The target is a bacterial protein of the DUF4276 family, or possibly one domain of it.

Target sequence: MIIGILAESDNDSEPIKEIVNTILKPHISTIRFITYESGTGIFNDMLKASKLFFNAEPSCDIALYLNDLDNQPERCRKIRKWATTYCSKNPSKIIIVGCPDPTFEQWFINEENSIKKVLNLNSSNPLPYTGLHPKSRLENMIYKNTDITISKKNAYIDIAKNLNMSLLIKKDKSFKRFYDDLMKGFDSFKRSN

The site centres on a target helix carrying K135, S136, E139, N140, Y143 and K144. One flanking loop supplies Y129, L132 and H133, and the other includes I148. The binder is a 63-residue minibinder that meets this surface with its first and third helices.

Starting binder sequence: SSKMFPKLLVNAAESSNPAKYYPEIAKEVPEFLKTATKDDIRFLVETMKLVAKAAEKAAKNKQ

All structures and outcomes here come from a structural model, so they are plausible predictions that no experiment has checked. Each mutant is made from, and compared with, the best design so far, called the parent sequence. Mutations are always in the binder, and residues numbered above 63 always belong to the target.

Q: Binder E46 rests against target L132, H133 and S136, hydrogen bonding to S136 and the H133 backbone. What does E46L do?

A: It is predicted to weaken binding greatly, and the model finds no reliable placement for the binder. Leucine cannot make either side-chain hydrogen bond, which is the likely cost.

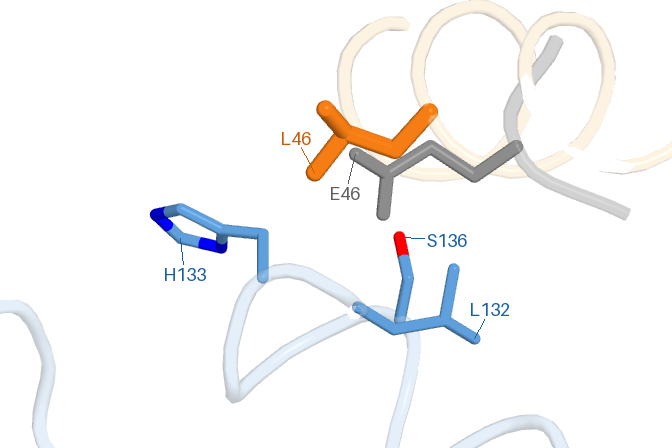
E46L beside target L132, H133 and S136, with the old side chain in gray, the new one in orange and target residues in blue. In every panel, a dashed line is a polar contact in that particular model; the text goes by what most predictions agree on, which may be fewer bonds.

Q: One position along helix 3, T47 hydrogen bonds to target N140. How does T47N fare?

A: This mutant is a better predicted binder and becomes the parent sequence. N47 keeps the bond to N140, while binder E14 gains packing against Y129 and binder E46 and L50 lose some packing. Asparagine's longer reach may suit N140, though the contacts offer no clear explanation.

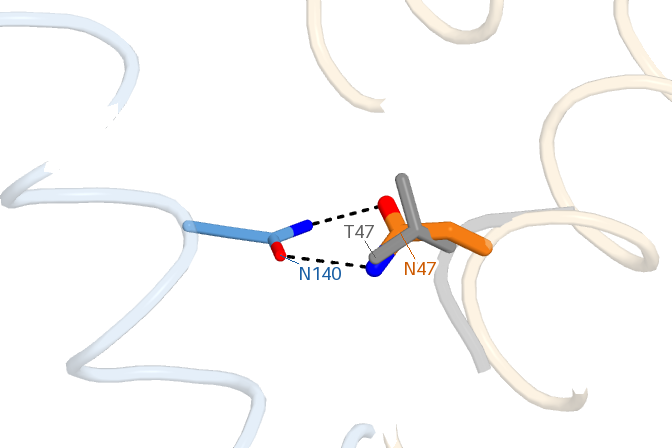
T47N with target N140.

Q: On helix 1, E14 lies against target Y129 and K144, with a hydrogen bond to the first and a salt bridge to the second. What if E14K reverses its charge?

A: The predicted loss is large, with no dependable bound arrangement. Lysine would put a positive charge beside K144, probably replacing attraction with repulsion, and cannot accept a hydrogen bond from Y129.

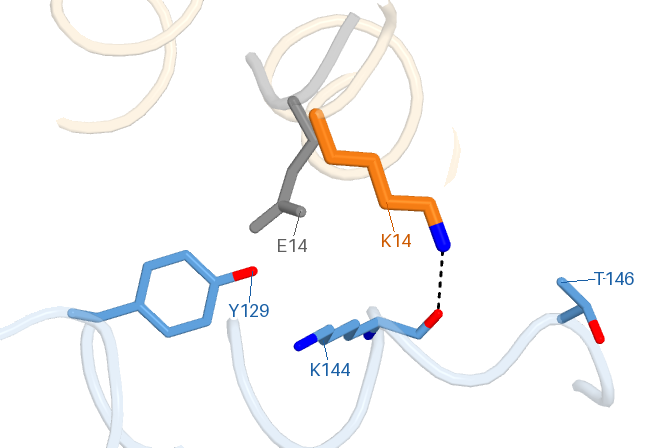
E14K near target Y129, K144 and T146.

Q: Binder R42 leans on target H133. What comes of R42Q?

A: It is predicted to impair binding. Glutamine stays against H133 and even adds a hydrogen bond to it, but binder E46, one helical turn away, loses its hydrogen bond to S136. The new bond may be worth less than the lost one.

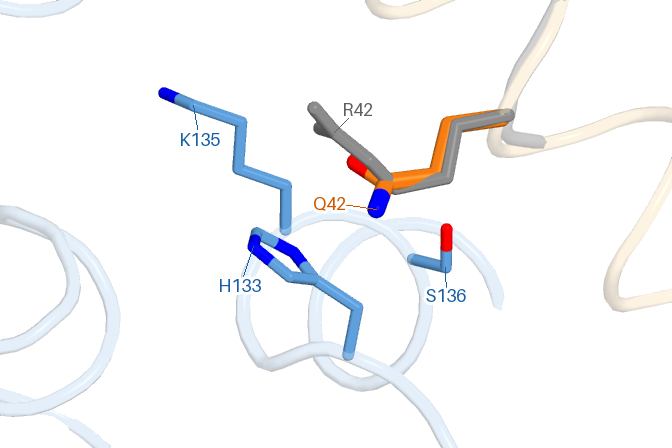
R42Q alongside target H133, K135 and S136.

Q: Binder N47 hydrogen bonds to target N140. What is the effect of N47V?

A: The mutant is expected to be a much weaker binder, and its position on the target is uncertain. Threonine and asparagine both bond to N140, whereas valine has roughly threonine's shape without the hydroxyl. That suggests this position needs a polar group.

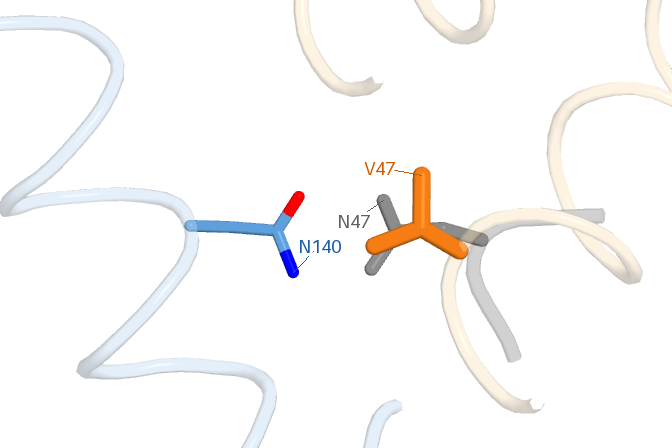
N47V with target N140.

Q: E14F puts an aromatic ring in place of the glutamate that bonds to target Y129 and K144. How does it compare?

A: It is a far poorer predicted binder. The ring sits against Y129, but the hydrogen bond and salt bridge are gone. A new hydrogen bond from binder N11 to K144 apparently cannot make up for them.

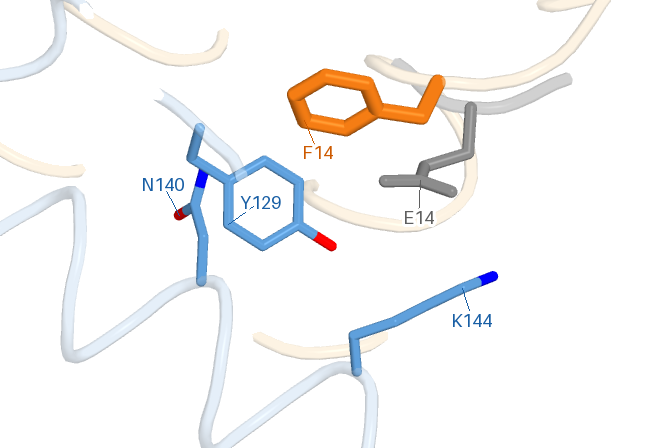
E14F among target Y129, N140 and K144.

Q: Binder L50, on helix 3, touches target L132. What happens with L50F?

A: Binding is predicted to weaken sharply. Phenylalanine still touches L132, so the contacts do not explain the result. Its larger, rigid ring may simply fit less comfortably.

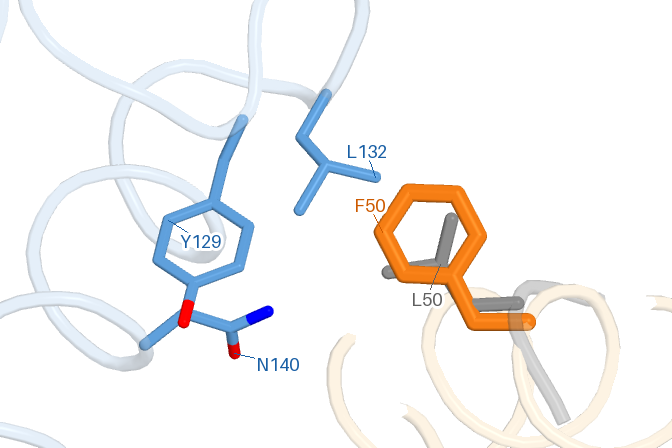
L50F near target Y129, L132 and N140.

Q: Binder K3 touches target I148, while V29 on helix 2 has no lasting target contact. What does K3E/V29L do?

A: The pair is predicted to strengthen binding, and both mutations join T47N in the parent sequence. E3 lies against Y143 and S151 and hydrogen bonds to the K152 backbone. Binder K7 also gains contact with Y143, although E14 loses its salt bridge. The backbone bond is a plausible benefit, but neither mutation is tested alone, so the credit cannot be divided.

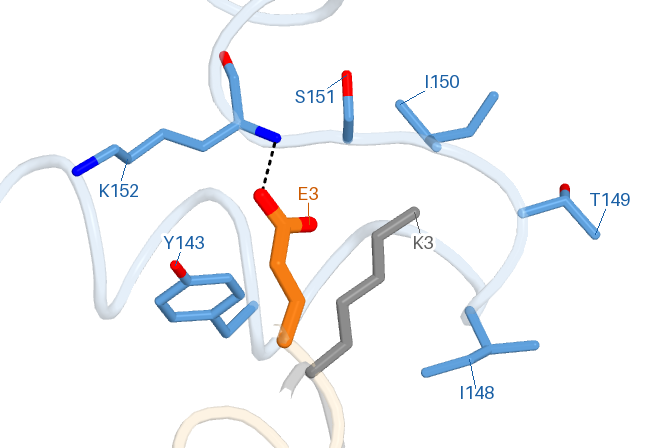
K3E with target Y143, I148, S151 and K152.

Q: Binder T35, also on helix 2, makes no steady contact with the target. How does T35V turn out?

A: It brings a large predicted loss, and the model cannot settle on a bound position. No interface contact accounts for this. Perhaps the threonine hydroxyl helps hold the binder's own fold in shape.

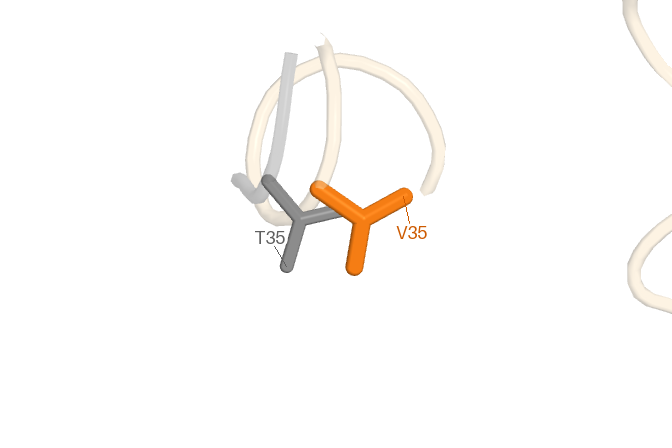
T35V, with no target residue near enough to be drawn.

Q: Binder R42 now both touches and hydrogen bonds to target H133, and binder L50 rests on target Y129. What about R42H/L50F?

A: This mutant is expected to be a far weaker binder, with no trustworthy docked structure. L50F was already costly in an earlier parent sequence and may be again, leaving the part played by R42H unknown.

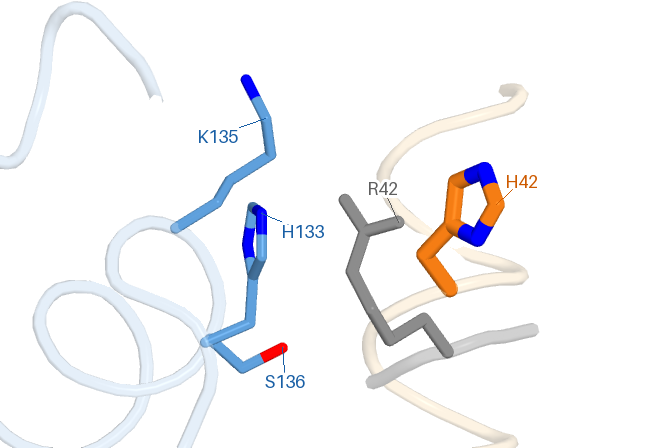
R42H beside target H133, K135 and S136.

Q: Binder D39 touches target K135 and lies near the like charge of the target's E8, while binder E46 bonds to target H133 and S136. What follows from D39R/E46S?

A: The pair is predicted to impair binding severely. R39 makes salt bridges with E105 and E139 and a hydrogen bond to Y156, but also approaches the positive K135 and K152. S46 only grazes L132 and S136. Repulsion, the loss of both E46 hydrogen bonds, or the two together may outweigh the new interactions.

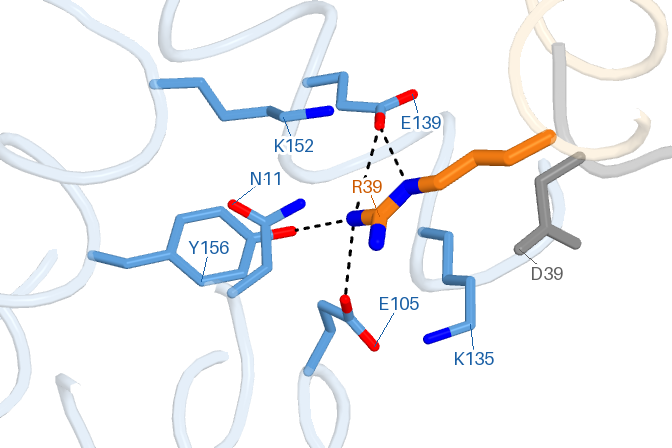
D39R among target E105, K135, E139, K152 and Y156.

Q: Binder V10 nestles against target N140, Y143 and K144, and binder D39 against K135. Where does V10I/D39S lead?

A: It leads to a large predicted loss. Isoleucine keeps all three of valine's partners, while serine makes only faint contact with K135 and E139. Extra bulk at position 10 or the missing negative charge near K135 could be responsible.

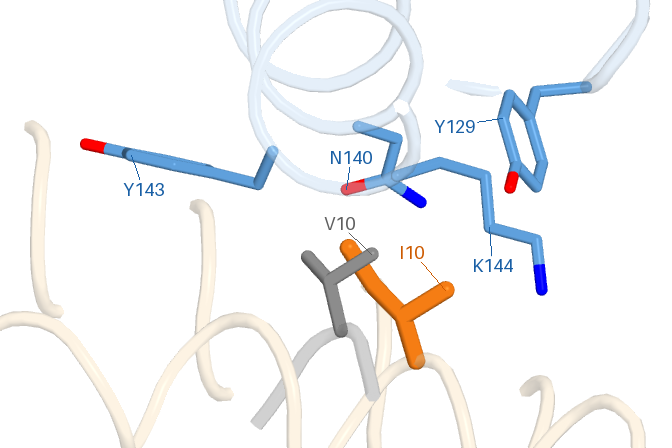
V10I with target Y129, N140, Y143 and K144.

Q: Binder E3 touches target Y143 and S151 and bonds to the K152 backbone. What does shortening it with E3D do?

A: Predicted binding is about the same, and the parent sequence keeps E3. Aspartate loses S151 but retains Y143 and the backbone bond, which suggests that the S151 contact is dispensable.

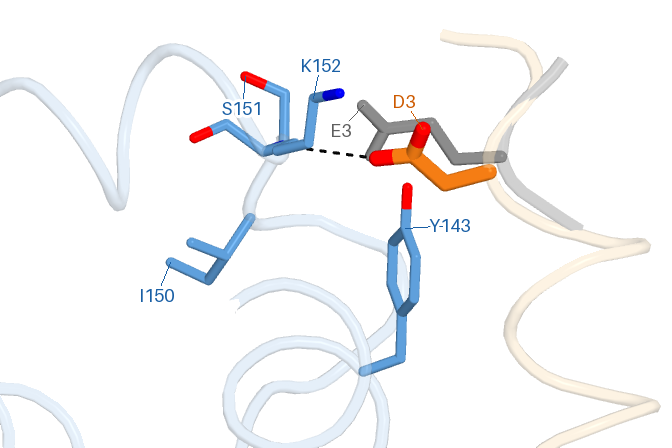
E3D near target Y143, I150, S151 and K152.

Q: Binder F43, on helix 3, lies across target S136, E139 and Y143. How does F43Q fare?

A: It is a much poorer predicted binder. Glutamine hydrogen bonds to E139 but gives up the ring's packing. One polar bond seems a poor substitute for a broad surface against the target helix.

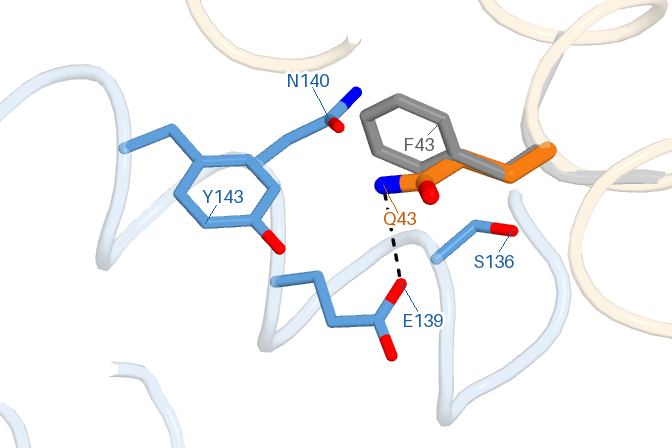
F43Q with target S136, E139, N140 and Y143.

Q: Binder E14 bonds to target Y129 and touches K144, while binder R42 bonds to H133. What is the result of E14D/R42I?

A: Binding is predicted to weaken. D14 forms a salt bridge with K144 but no longer reaches Y129, and I42 touches H133 without a hydrogen bond. Binder D39 gains a salt bridge with K135. The lost hydrogen bonds may matter more than the added bridges, though either mutation could be to blame.

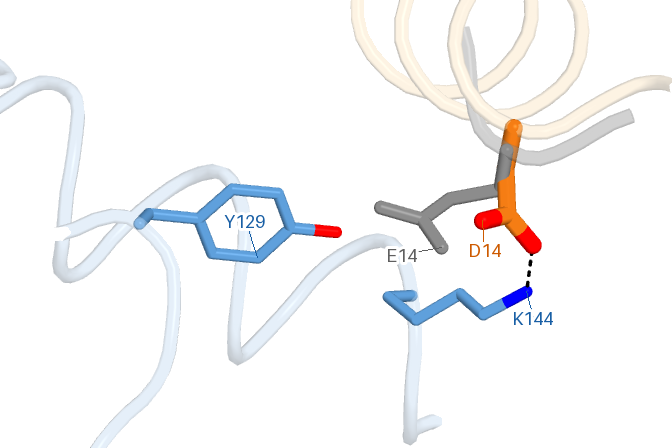
E14D with target Y129 and K144.

Q: Binder P6 rests on target Y143, and binder E46 touches L132 while bonding to H133 and S136. What does P6A/E46R do?

A: The mutant is expected to be a much weaker binder, and no convincing complex emerges. Arginine cannot accept hydrogen bonds as glutamate does, which fits the other replacements of E46, but P6A may contribute too.

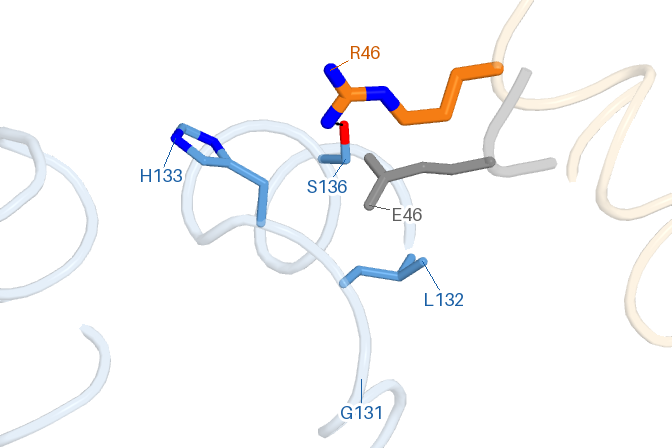
E46R beside target G131, L132, H133 and S136.

Q: F43K places a positive charge where the binder's ring meets target S136, E139 and Y143. What happens?

A: It is predicted to impair binding greatly, leaving the binder without a well-defined position. Lysine could in principle pair with E139 but, like glutamine, probably cannot replace the ring's packing.

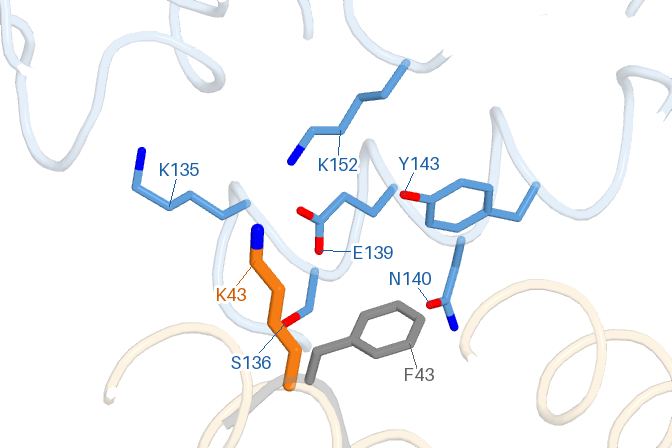
F43K among target K135, S136, E139, N140 and Y143.

Q: On helix 1, P6 touches target Y143. How does P6K compare?

A: It is predicted to improve binding and is carried forward. K6 keeps the Y143 contact and also reaches E139, lying against it and forming a salt bridge. Binder E14 regains its bridge to K144. The likely advantage is that lysine engages E139 from here while binder F43 stays in place.

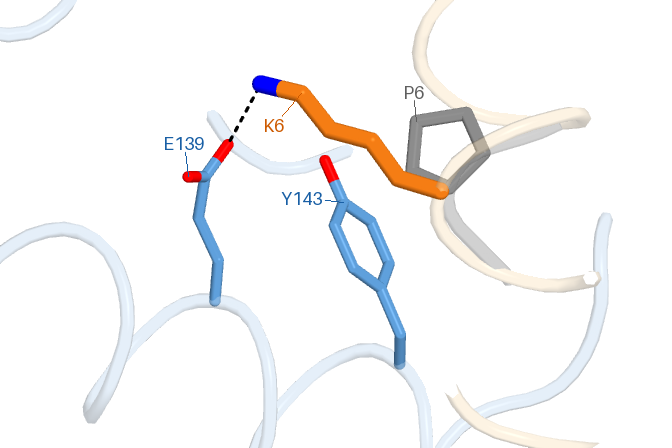
P6K with target E139 and Y143.

The best design overall is K3E/P6K/V29L/T47N. It is expected to be a far stronger binder than the starting design, and its interface is modelled with confidence.

Final binder sequence: SSEMFKKLLVNAAESSNPAKYYPEIAKELPEFLKTATKDDIRFLVENMKLVAKAAEKAAKNKQ

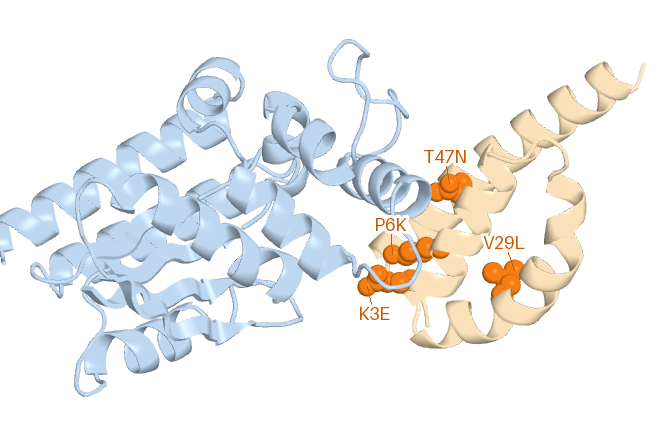
The final complex, with the target in pale blue, the binder in pale orange and the side chains that differ from the start as orange spheres.

So what does this target want from a binder? On helix 3, the predictions favor an aromatic ring at position 43, spread across the target helix, and glutamate at 46, bonding to S136 and the H133 backbone. Position 47 needs a polar partner for N140, with asparagine ahead of threonine. Arginine is the best residue tried at 42, beside H133, and leucine beats phenylalanine at 50. Aspartate at 39, near K135, looks worth keeping, although it is only changed in double mutants.

On helix 1, they favor glutamate at 14, long enough to reach both Y129 and K144, and lysine at 6 to pair with E139. Either acidic residue serves at 3 to meet the K152 backbone. Binder K7 bonds to the backbone of the target loop around I148, and binder V10 joins positions 3, 6, 7 and 43 in surrounding Y143.

The predictions argue against nonpolar replacements at 14, 46 and 47, a positive charge at 14, and flexible polar side chains at 43. They also counsel care away from the interface, as at binder T35. New hydrogen bonds and salt bridges look most useful when the existing packing and hydrogen bonds at the main positions survive alongside them.